# Mutations in a minibinder against a Sphingobacterium response regulator domain

The target was a response regulatory domain-containing protein from an unclassified Sphingobacterium, and the sequence used may represent one domain of it.

Target sequence: MEFIKCIIVDDEINSIQNLERLIKTIPQLEIVGTFLNATEAISFVEKNEVYLVFLDINMIDLSGFEAAKRLPDKKIIFTTGFASYALDSYSLENVVDYLLKPILFEDLTRAVKKANKLFVVENHFYLLNNDLYLAYRENGIDRKISFTSISHIETKNNYSLVYLENKMITVPIPLWELERTLPESKFIRINKSTVVNLMKVIDDDKTKHLVMIGGKKLIFTGPYRRKNAEKMIDSP

Starting minibinder: SGEVDAEQVAELLFEFLDNALEVAERYMDAPSARRFLRALADEFIRRVRRNEELSRADKRYLVEQLEKKKRRLQ

Predicted starting complex, target first:
């Protein structure tokens, strides 16, 4: 289960140590690096998973404002020893909050609350890991289908036909793309056009087809059987 | 100076869980969303127990609060 991965960037080691101590008491945050300069921090972010950056504004090598522009996909909480930098003269879309040094725990928790809310909204796929829904957008409306309700999925051009117990739903996502979001332990591709939910298989003839709950027979032959042989030894 | 306050940590954890429940309910049925949130609360309990910066009293308080929250997700 993944949480908020963060880094601390500040050219003063005492500032890093003080903030690190406070952050370590917050279970939602994981410090994955600390950096004395912006250049090293930017290089690390390019190669590693980071969501939140605690970023000192007044650094020698590169100002925090310039560093933040190079990190547009990351959430920024600025830290500063100077109240004048906390003014709204800079409008960067990825800045969550400003913290005046010395950082009080109550000010840190205020900033972290904002980051928490953004993280939950933006990372819902990581939070929904055991009972994932198939999520899609239809006519501007967000829709969802529980994975446990799906029997099988068939391709239709750039659409997927999602079969439930007593109905079929057309999803505007091609099967190859939709398949990448399905749990691999529960869903397998059985031919060029069909993915099945293993939990909905009631019989397997071992050569030609599977029988789904409700009695529908689906073609399962050739290289697809070989690729999935281990998963099919003892179908639920 | 910035002294750690366990009640503020608990508030952070609860707001995270409440926001996560709201998002989960957009994508799964209520029993599934609650089961997921109970698993998330268990992970927070594990992290609190293994934490090296929190006092024993703060850990006890936070675990008690998370267990209460978890029971309300039944």
């Amino acid at each position: 289960m993944e949480f908020i991965k963060c880094i601390i960037v500040d050219d003063e080691i005492n500032s890093i140590q003080n903030l690190e101590r406070l952050i370590k008491t917050i279970p939602q945050l994981e410090i994955v690096g600390t950096f004395l300069n912006a250049t090293e921090a930017i290089s690390f972010v390019e190669k590693n998973e980071v969501y939140l950056v605690f970023l000192d504004i007044n650094m020698i090598d590169l100002s925090g404002f310039e560093a933040a522009k190079r990190l547009p996909d990351k959430k920024i909480i600025f830290t500063t020893g100077f109240a004048s930098y906390a003014l709204d003269s800079y409008s960067l879309e990825n800045v969550v909050d400003y913290l005046l040094k010395p950082i009080l725990f109550e000010d840190l928790t205020r900033a972290v609350k904002k980051a928490n809310k953004l993280f939950v909204v933006e990372n819902h796929f990581y939070l929904l890991n055991n009972d994932l829904y198939l999520a899609y957008r239809e006519n501007g409306i967000d829709r969802k289908i529980s994975f446990t309700s799906i029997s099988h999925i068939e391709t239709k051009n750039n659409y997927s036909l999602v079969y439930l117990e007593n109905k079929m739903i057309t999803v505007p996502i091609p099967l190859w793309e939709l398949e990448r979001t399905l749990p691999e332990s529960k869903f397998i591709r059985i031919n060029k056009s069909t993915v099945v939910n293993l939990m909905k298989v009631i019989d397997d003839d071992k050569t030609k087809h599977l029988v789904m709950i409700g009695g529908k027979k689906l073609i399962f032959t050739g290289p697809y059987r070989r690729k999935n042989a281990e998963k099919m030894i003892d179908s639920p | 100076s910035g002294e750690v306050d366990a009640e503020q940590v608990a508030e952070l954890l609860f707001e995270f869980l409440d926001n996560a429940l709201e998002v989960a309910e957009r994508y799964m049925d209520a029993p599934s969303a609650r089961r997921f949130l109970r698993a998330l609360a268990d992970e927070f309990i594990r992290r609190v127990r293994r934490n090296e910066e929190l006092s024993r009293a703060d850990k006890r308080y936070l675990v008690e609060q998370l267990e209460k929250k978890k029971r309300r997700l039944q």

The site combined the target's N-terminal residues, a stretch from Lys24 to Gln28, and a helical surface from Phe105 to Asp131. The binder covered it with two helices and neighboring loops. All structures and changes in binding were computed, with nothing measured in the laboratory.

## Glu11Leu + Glu43Phe + Asn51His

This variant scored below the starting design. Leu11, in binder helix 1, could not keep glutamate's salt bridge to target Lys113. In helix 2, Phe43 retained target Phe3 but lost Met1. The loop residue His51 preserved a hydrogen bond to the target's Lys24 backbone and added packing there, which evidently did not compensate.

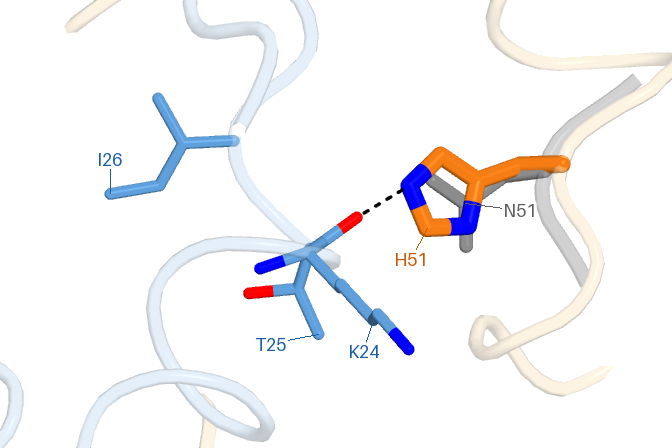
Asn51His near target Lys24, Thr25 and Ile26, with the old side chain gray, the new one orange and target residues blue. These views use one predicted model apiece and draw its polar contacts as dashes; the text counts only contacts that most of the models share.

## Glu11Arg + Glu15Leu + Glu25Phe

These helix 1 mutations scored far below the start. Arg11 lost the bridge to target Lys113, Leu15 still packed against that lysine, and position 25 had no stable contact before or after. Removing three acids and adding a base may have made the helix less suited to a positively charged neighbor.

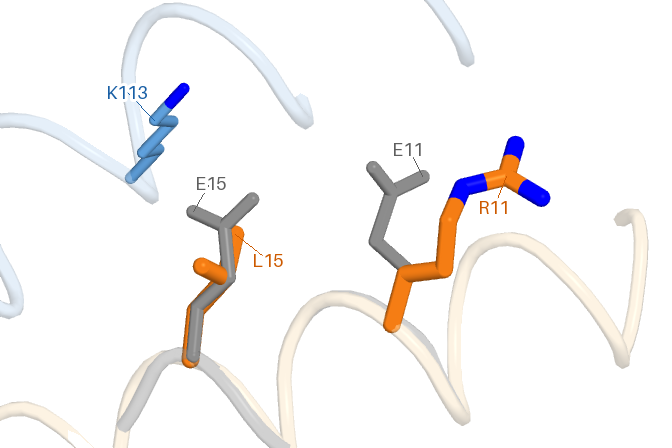
Glu15Leu and Glu11Arg beside target Lys113, with the old binder overlaid on the new pose.

## Glu15Phe + Glu25Met + Phe36Met

The variant scored level with the start and was not kept. Phe15 lay against target Lys113 and also reached Lys117, while Met25 stayed off the interface. Met36, in helix 2, held target Leu127 but released Leu128. The small gain and loss may have offset each other.

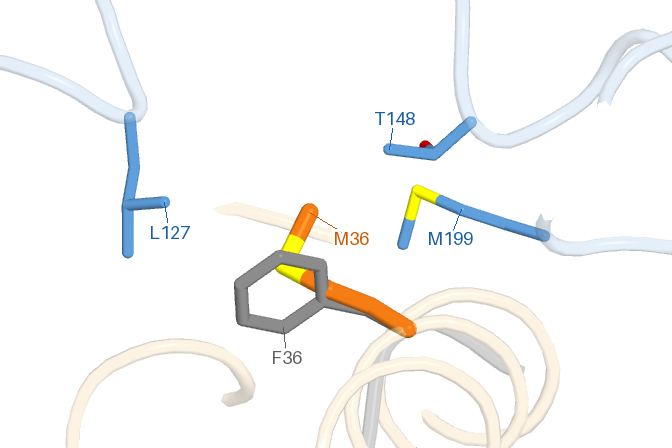
Phe36Met with target Leu127, Thr148 and Met199, the old binder overlaid on the new pose.

## Leu12Tyr + Arg35Lys + Ala39Gln

This combination fell far below the start. Binder Leu12 had nestled among target Ile26, Thr109, Val112 and Lys113. Tyrosine gained Asn116 but lost Thr109, and nearby binder residues shed contacts, suggesting that the ring was too bulky. In helix 2, Lys35 did not reproduce arginine's salt bridge to target Asp131, and Gln39 found no steady partner.

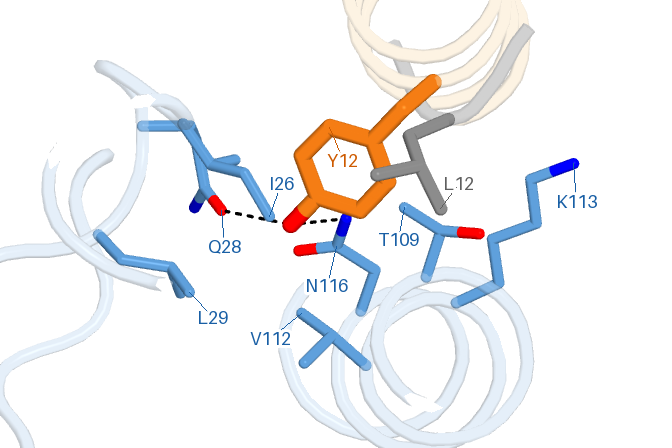
Leu12Tyr among target Ile26, Gln28, Leu29, Thr109, Val112, Lys113 and Asn116.

## Glu11Gln + Leu13Phe + Leu54Tyr

The variant scored far below the start. Neutral Gln11 lost the bridge to target Lys113. Phe13 kept leucine's contacts with target Pro27 and Gln28, and Tyr54 added a hydrogen bond to the target's Thr25 backbone. However, binder Val9, Leu12 and Glu53 each lost a contact, so the larger rings may have disturbed the fit.

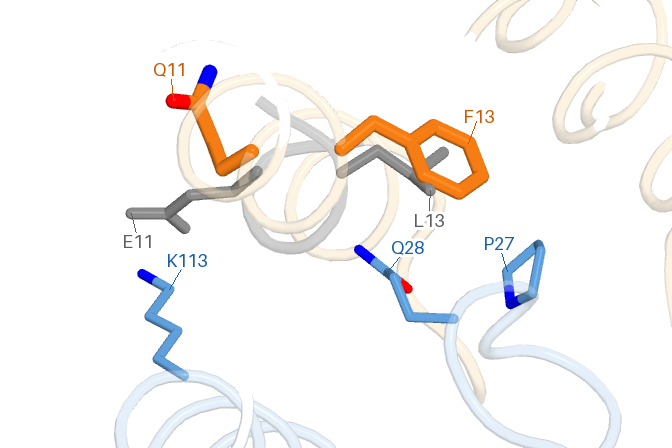
Leu13Phe and Glu11Gln with target Pro27, Gln28 and Lys113.

## Gln8Phe + Phe16Gln

This pair scored far below the start, and the binder could not be placed reliably. Gln8 had rested on target Phe105 and Glu106, while Phe16 had filled a patch formed by target Gln28, Asn116, Phe119, Val120 and Leu127. Replacing that central ring with a polar amide was a plausible cause, though it was not tested alone.

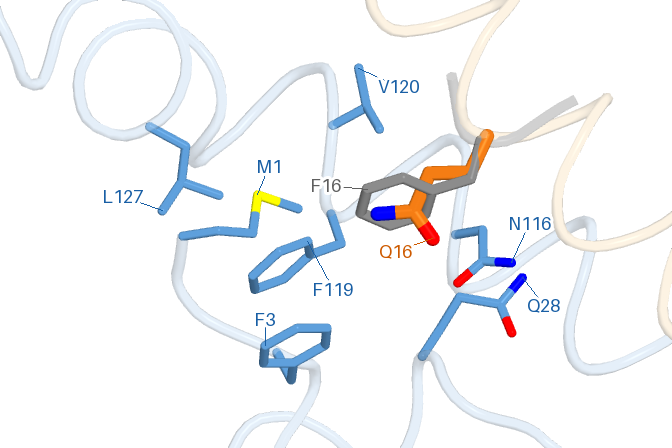
Phe16Gln with target Met1, Phe3, Gln28, Asn116, Phe119, Val120 and Leu127.

## Ala20Ser + Phe36Ile

The variant scored above the start and became the best design so far. Ser20, in helix 1, grazed target Val120 as alanine had, and also Leu127. Ile36 contacted target Asp131 in place of Leu127 and Leu128, and binder Met28 also left Leu128. These contacts did not readily explain the gain.

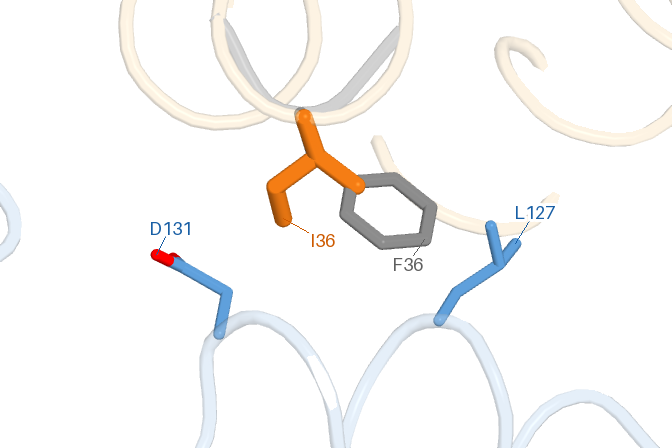
Phe36Ile near target Leu127 and Asp131, with the old binder overlaid on the new pose.

## Glu15Gln + Phe44Asp + Arg47Phe

These mutations scored below the best design so far. Gln15 added a hydrogen bond to the target's Lys113 backbone, but Asp44 largely gave up phenylalanine's packing on target Phe3, Pro27 and Gln28. Phe47 packed nearby without arginine's hydrogen bond to the Pro27 backbone. A carboxylate was probably a poor match for this mostly nonpolar surface.

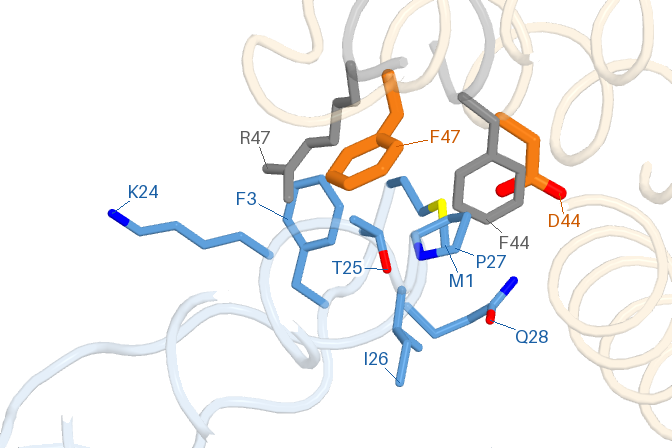
Arg47Phe and Phe44Asp near target Met1, Phe3 and Lys24 through Gln28.

## Gln8Arg + Ser32Gly + Glu43Tyr

The variant scored about even with the best design so far and was set aside. Arg8 added a salt bridge to target Glu106, while binder Glu11 lost its bridge to Lys113, perhaps an even exchange. Gly32 gave up a marginal contact with target Asp131, and Tyr43 covered target Met1 and Phe3 as glutamate had.

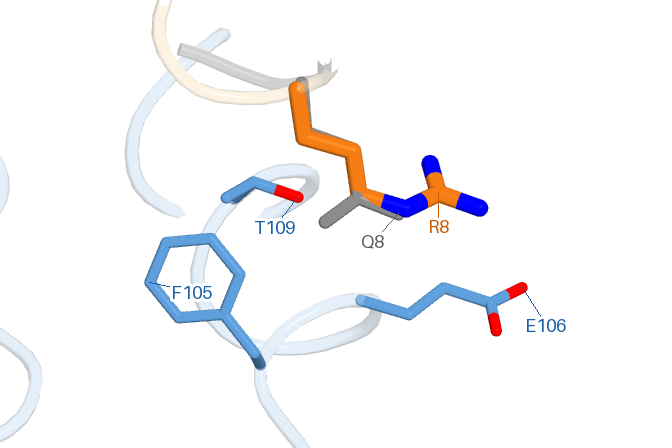
Gln8Arg with target Phe105, Glu106 and Thr109.

## Leu13Tyr + Val23Gln

This helix 1 pair scored below the best design so far. Tyr13 still met target Pro27 and Gln28, but binder Leu12 lost its hydrogen bond to Gln28 and Phe44 lost Pro27, again suggesting crowding by a ring at 13. Polar Gln23 kept target Val120 but exchanged His124 for Val121.

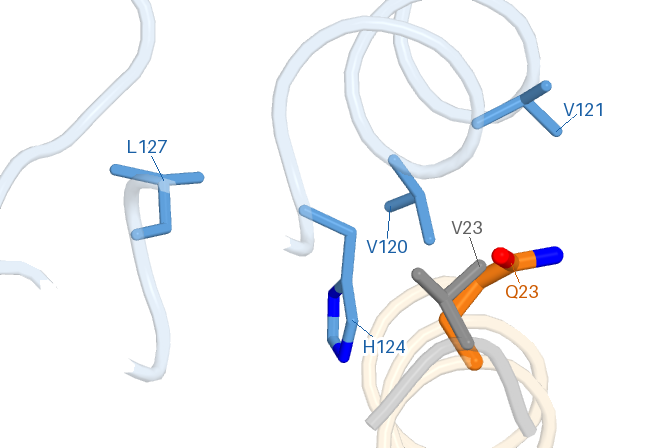
Val23Gln with target Val120, Val121, His124 and Leu127.

## Asp5Ile + Val9Phe + Ser20Leu

The variant dropped far below the best design so far, with no dependable binding pose. Binder Asp5 and Val9 had both touched target Phe105, and Ser20 had lain close to Val120 and Leu127. The larger side chains may not have fitted, but none could be singled out.

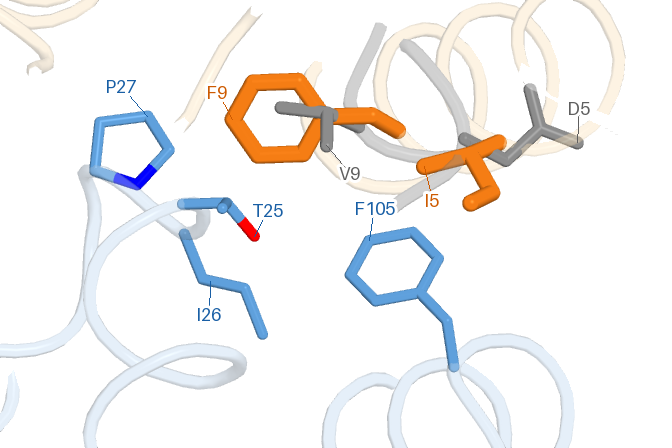
Val9Phe and Asp5Ile near target Thr25, Ile26, Pro27 and Phe105.

## Glu15Asp + Ser32Asp + Glu43Arg

This set scored above the best design so far and replaced it. Asp15 remained against target Lys113, and Arg43 only brushed target Glu2 and Phe3. Asp32, in helix 2, reached a new target loop, packing on Pro183 and hydrogen bonding to Ser185. Binder Arg35 also gained Pro183, and Arg47 bonded to the target's Leu29 backbone. The wider interface probably contributed.

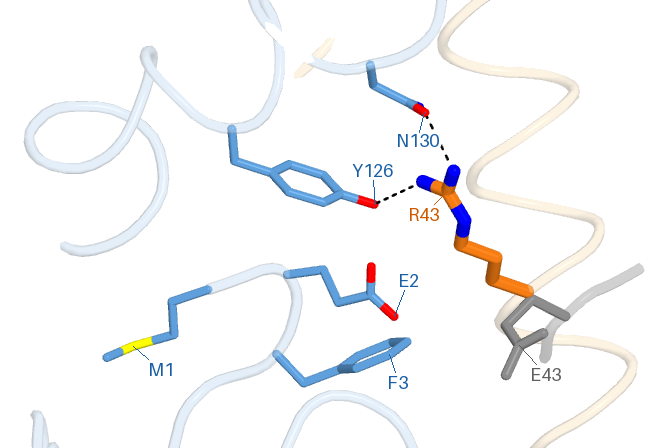
Glu43Arg with target Met1, Glu2, Phe3, Tyr126 and Asn130.

## Ser1Lys + Asp29Tyr

The variant scored on a par with the best design so far and was not adopted. At the binder's N-terminus, Lys1 lost a backbone hydrogen bond with target Phe105 and only skimmed Leu104. In the loop between the helices, Tyr29 reached target Glu184 and Ser185, where aspartate had made no stable contact. These peripheral changes may have cancelled out.

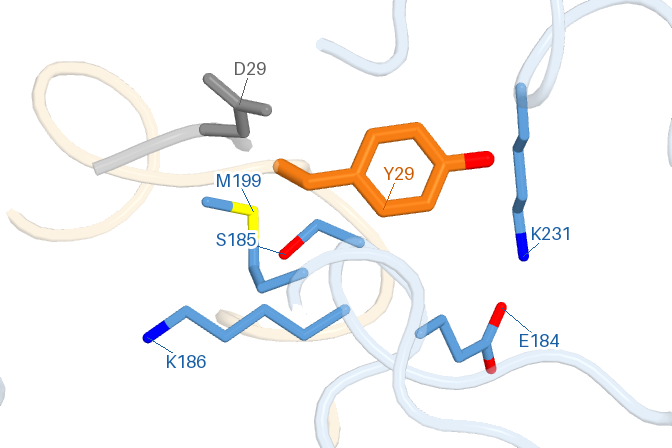
Asp29Tyr with target Glu184, Ser185, Lys186, Met199 and Lys231.

## Gln8Leu + Val9Ile + Asp29Pro

These mutations scored above the best design so far and were carried forward. Leu8 kept the contacts with target Phe105 and Glu106, offering the ring a more hydrophobic partner. Ile9, one methylene larger than valine, added target Thr25 to Pro27 and Phe105. Pro29 made no steady contact but may have stiffened the binder's loop.

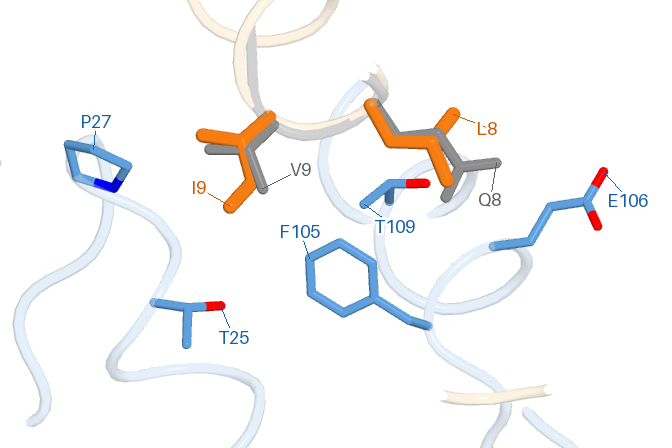
Val9Ile and Gln8Leu with target Thr25, Pro27, Phe105, Glu106 and Thr109.

## Val4Asp + Asp32Lys + Arg47Met

The variant scored below the best design so far. Asp4 lost valine's packing on target Thr25 and Phe105, and Lys32 lost the hydrogen bonds to target Glu184 and Ser185. Met47 still packed on target Phe3 but could not donate arginine's hydrogen bonds to the Pro27 and Leu29 backbone. Any of these losses could have mattered.

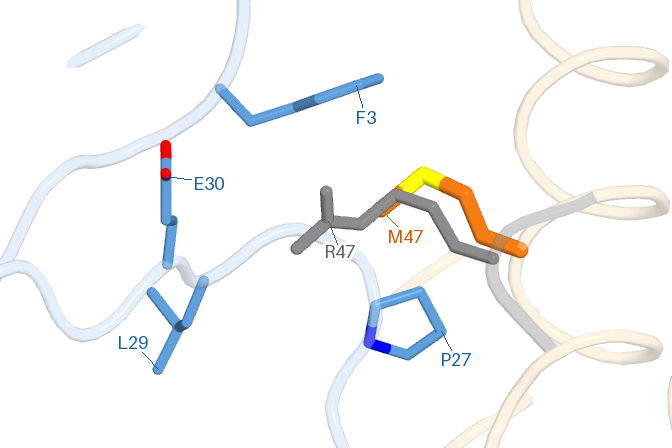
Arg47Met with target Phe3, Pro27, Leu29 and Glu30.

## Phe16Met + Arg47Ala + Glu53Arg

This combination came in below the best design so far. Met16 covered less of the central patch, losing target Asn116 and Tyr126. Ala47 lost both hydrogen bonds to the target backbone, and Arg53, in a binder loop, brought a positive charge close to target Lys24, a likely source of repulsion.

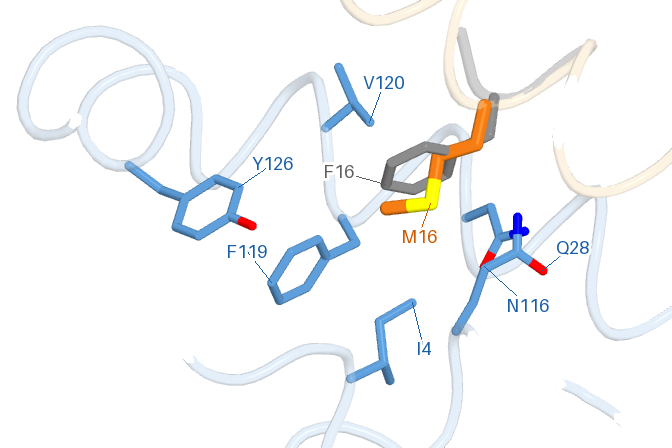
Phe16Met with target Ile4, Gln28, Asn116, Phe119, Val120 and Tyr126.

## The final design

The best design overall carried Gln8Leu + Val9Ile + Glu15Asp + Ala20Ser + Asp29Pro + Ser32Asp + Phe36Ile + Glu43Arg. It scored far above the start, with a confidently predicted interface. In this model, binder Ser20 hydrogen bonded to target Tyr126, and Arg43 formed a salt bridge with target Glu2 and a hydrogen bond to Asn130.

Final sequence: SGEVDAELIAELLFDFLDNSLEVAERYMPAPDARRILRALADRFIRRVRRNEELSRADKRYLVEQLEKKKRRLQ

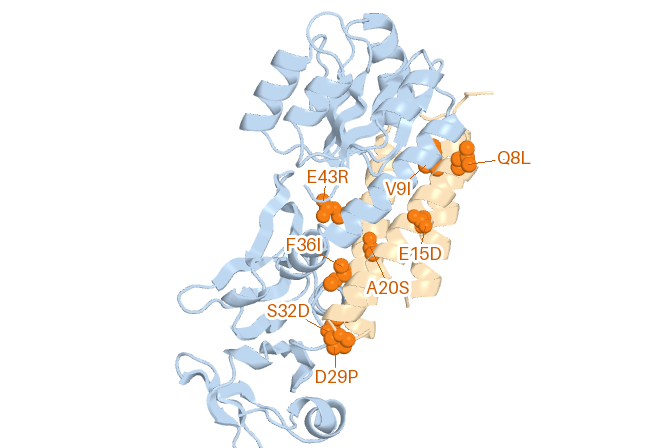
The final complex, with the target pale blue, the binder pale orange and side chains that differ from the start as orange spheres.

## What the predictions favor

Because mutations were made in groups, individual preferences remain inferences. The predictions favored a closely fitted hydrophobic face on the binder: Val4, Leu8 and Ile9 around target Phe105, Leu12 between Ile26 and Val112, Leu13 and Phe44 over Pro27 and Gln28, and Phe16 and Val23 around Val120.

At the edges, they favored binder Asp32 hydrogen bonding to target Glu184 and Ser185, Arg35 pairing with Asp131, and Arg47 donating hydrogen bonds to the Pro27 and Leu29 backbone. Every variant replacing Glu11 scored lower, although the final model lacked its salt bridge. Binder positions 15, 29, 36 and 43 accepted varied side chains.

The changes to avoid, on these predictions, were aromatic rings at binder positions 9, 12 and 13, polar replacements at 4, 16, 23 and 44, loss of arginine at 35 or 47, and positive charge at 11, 32 or 53.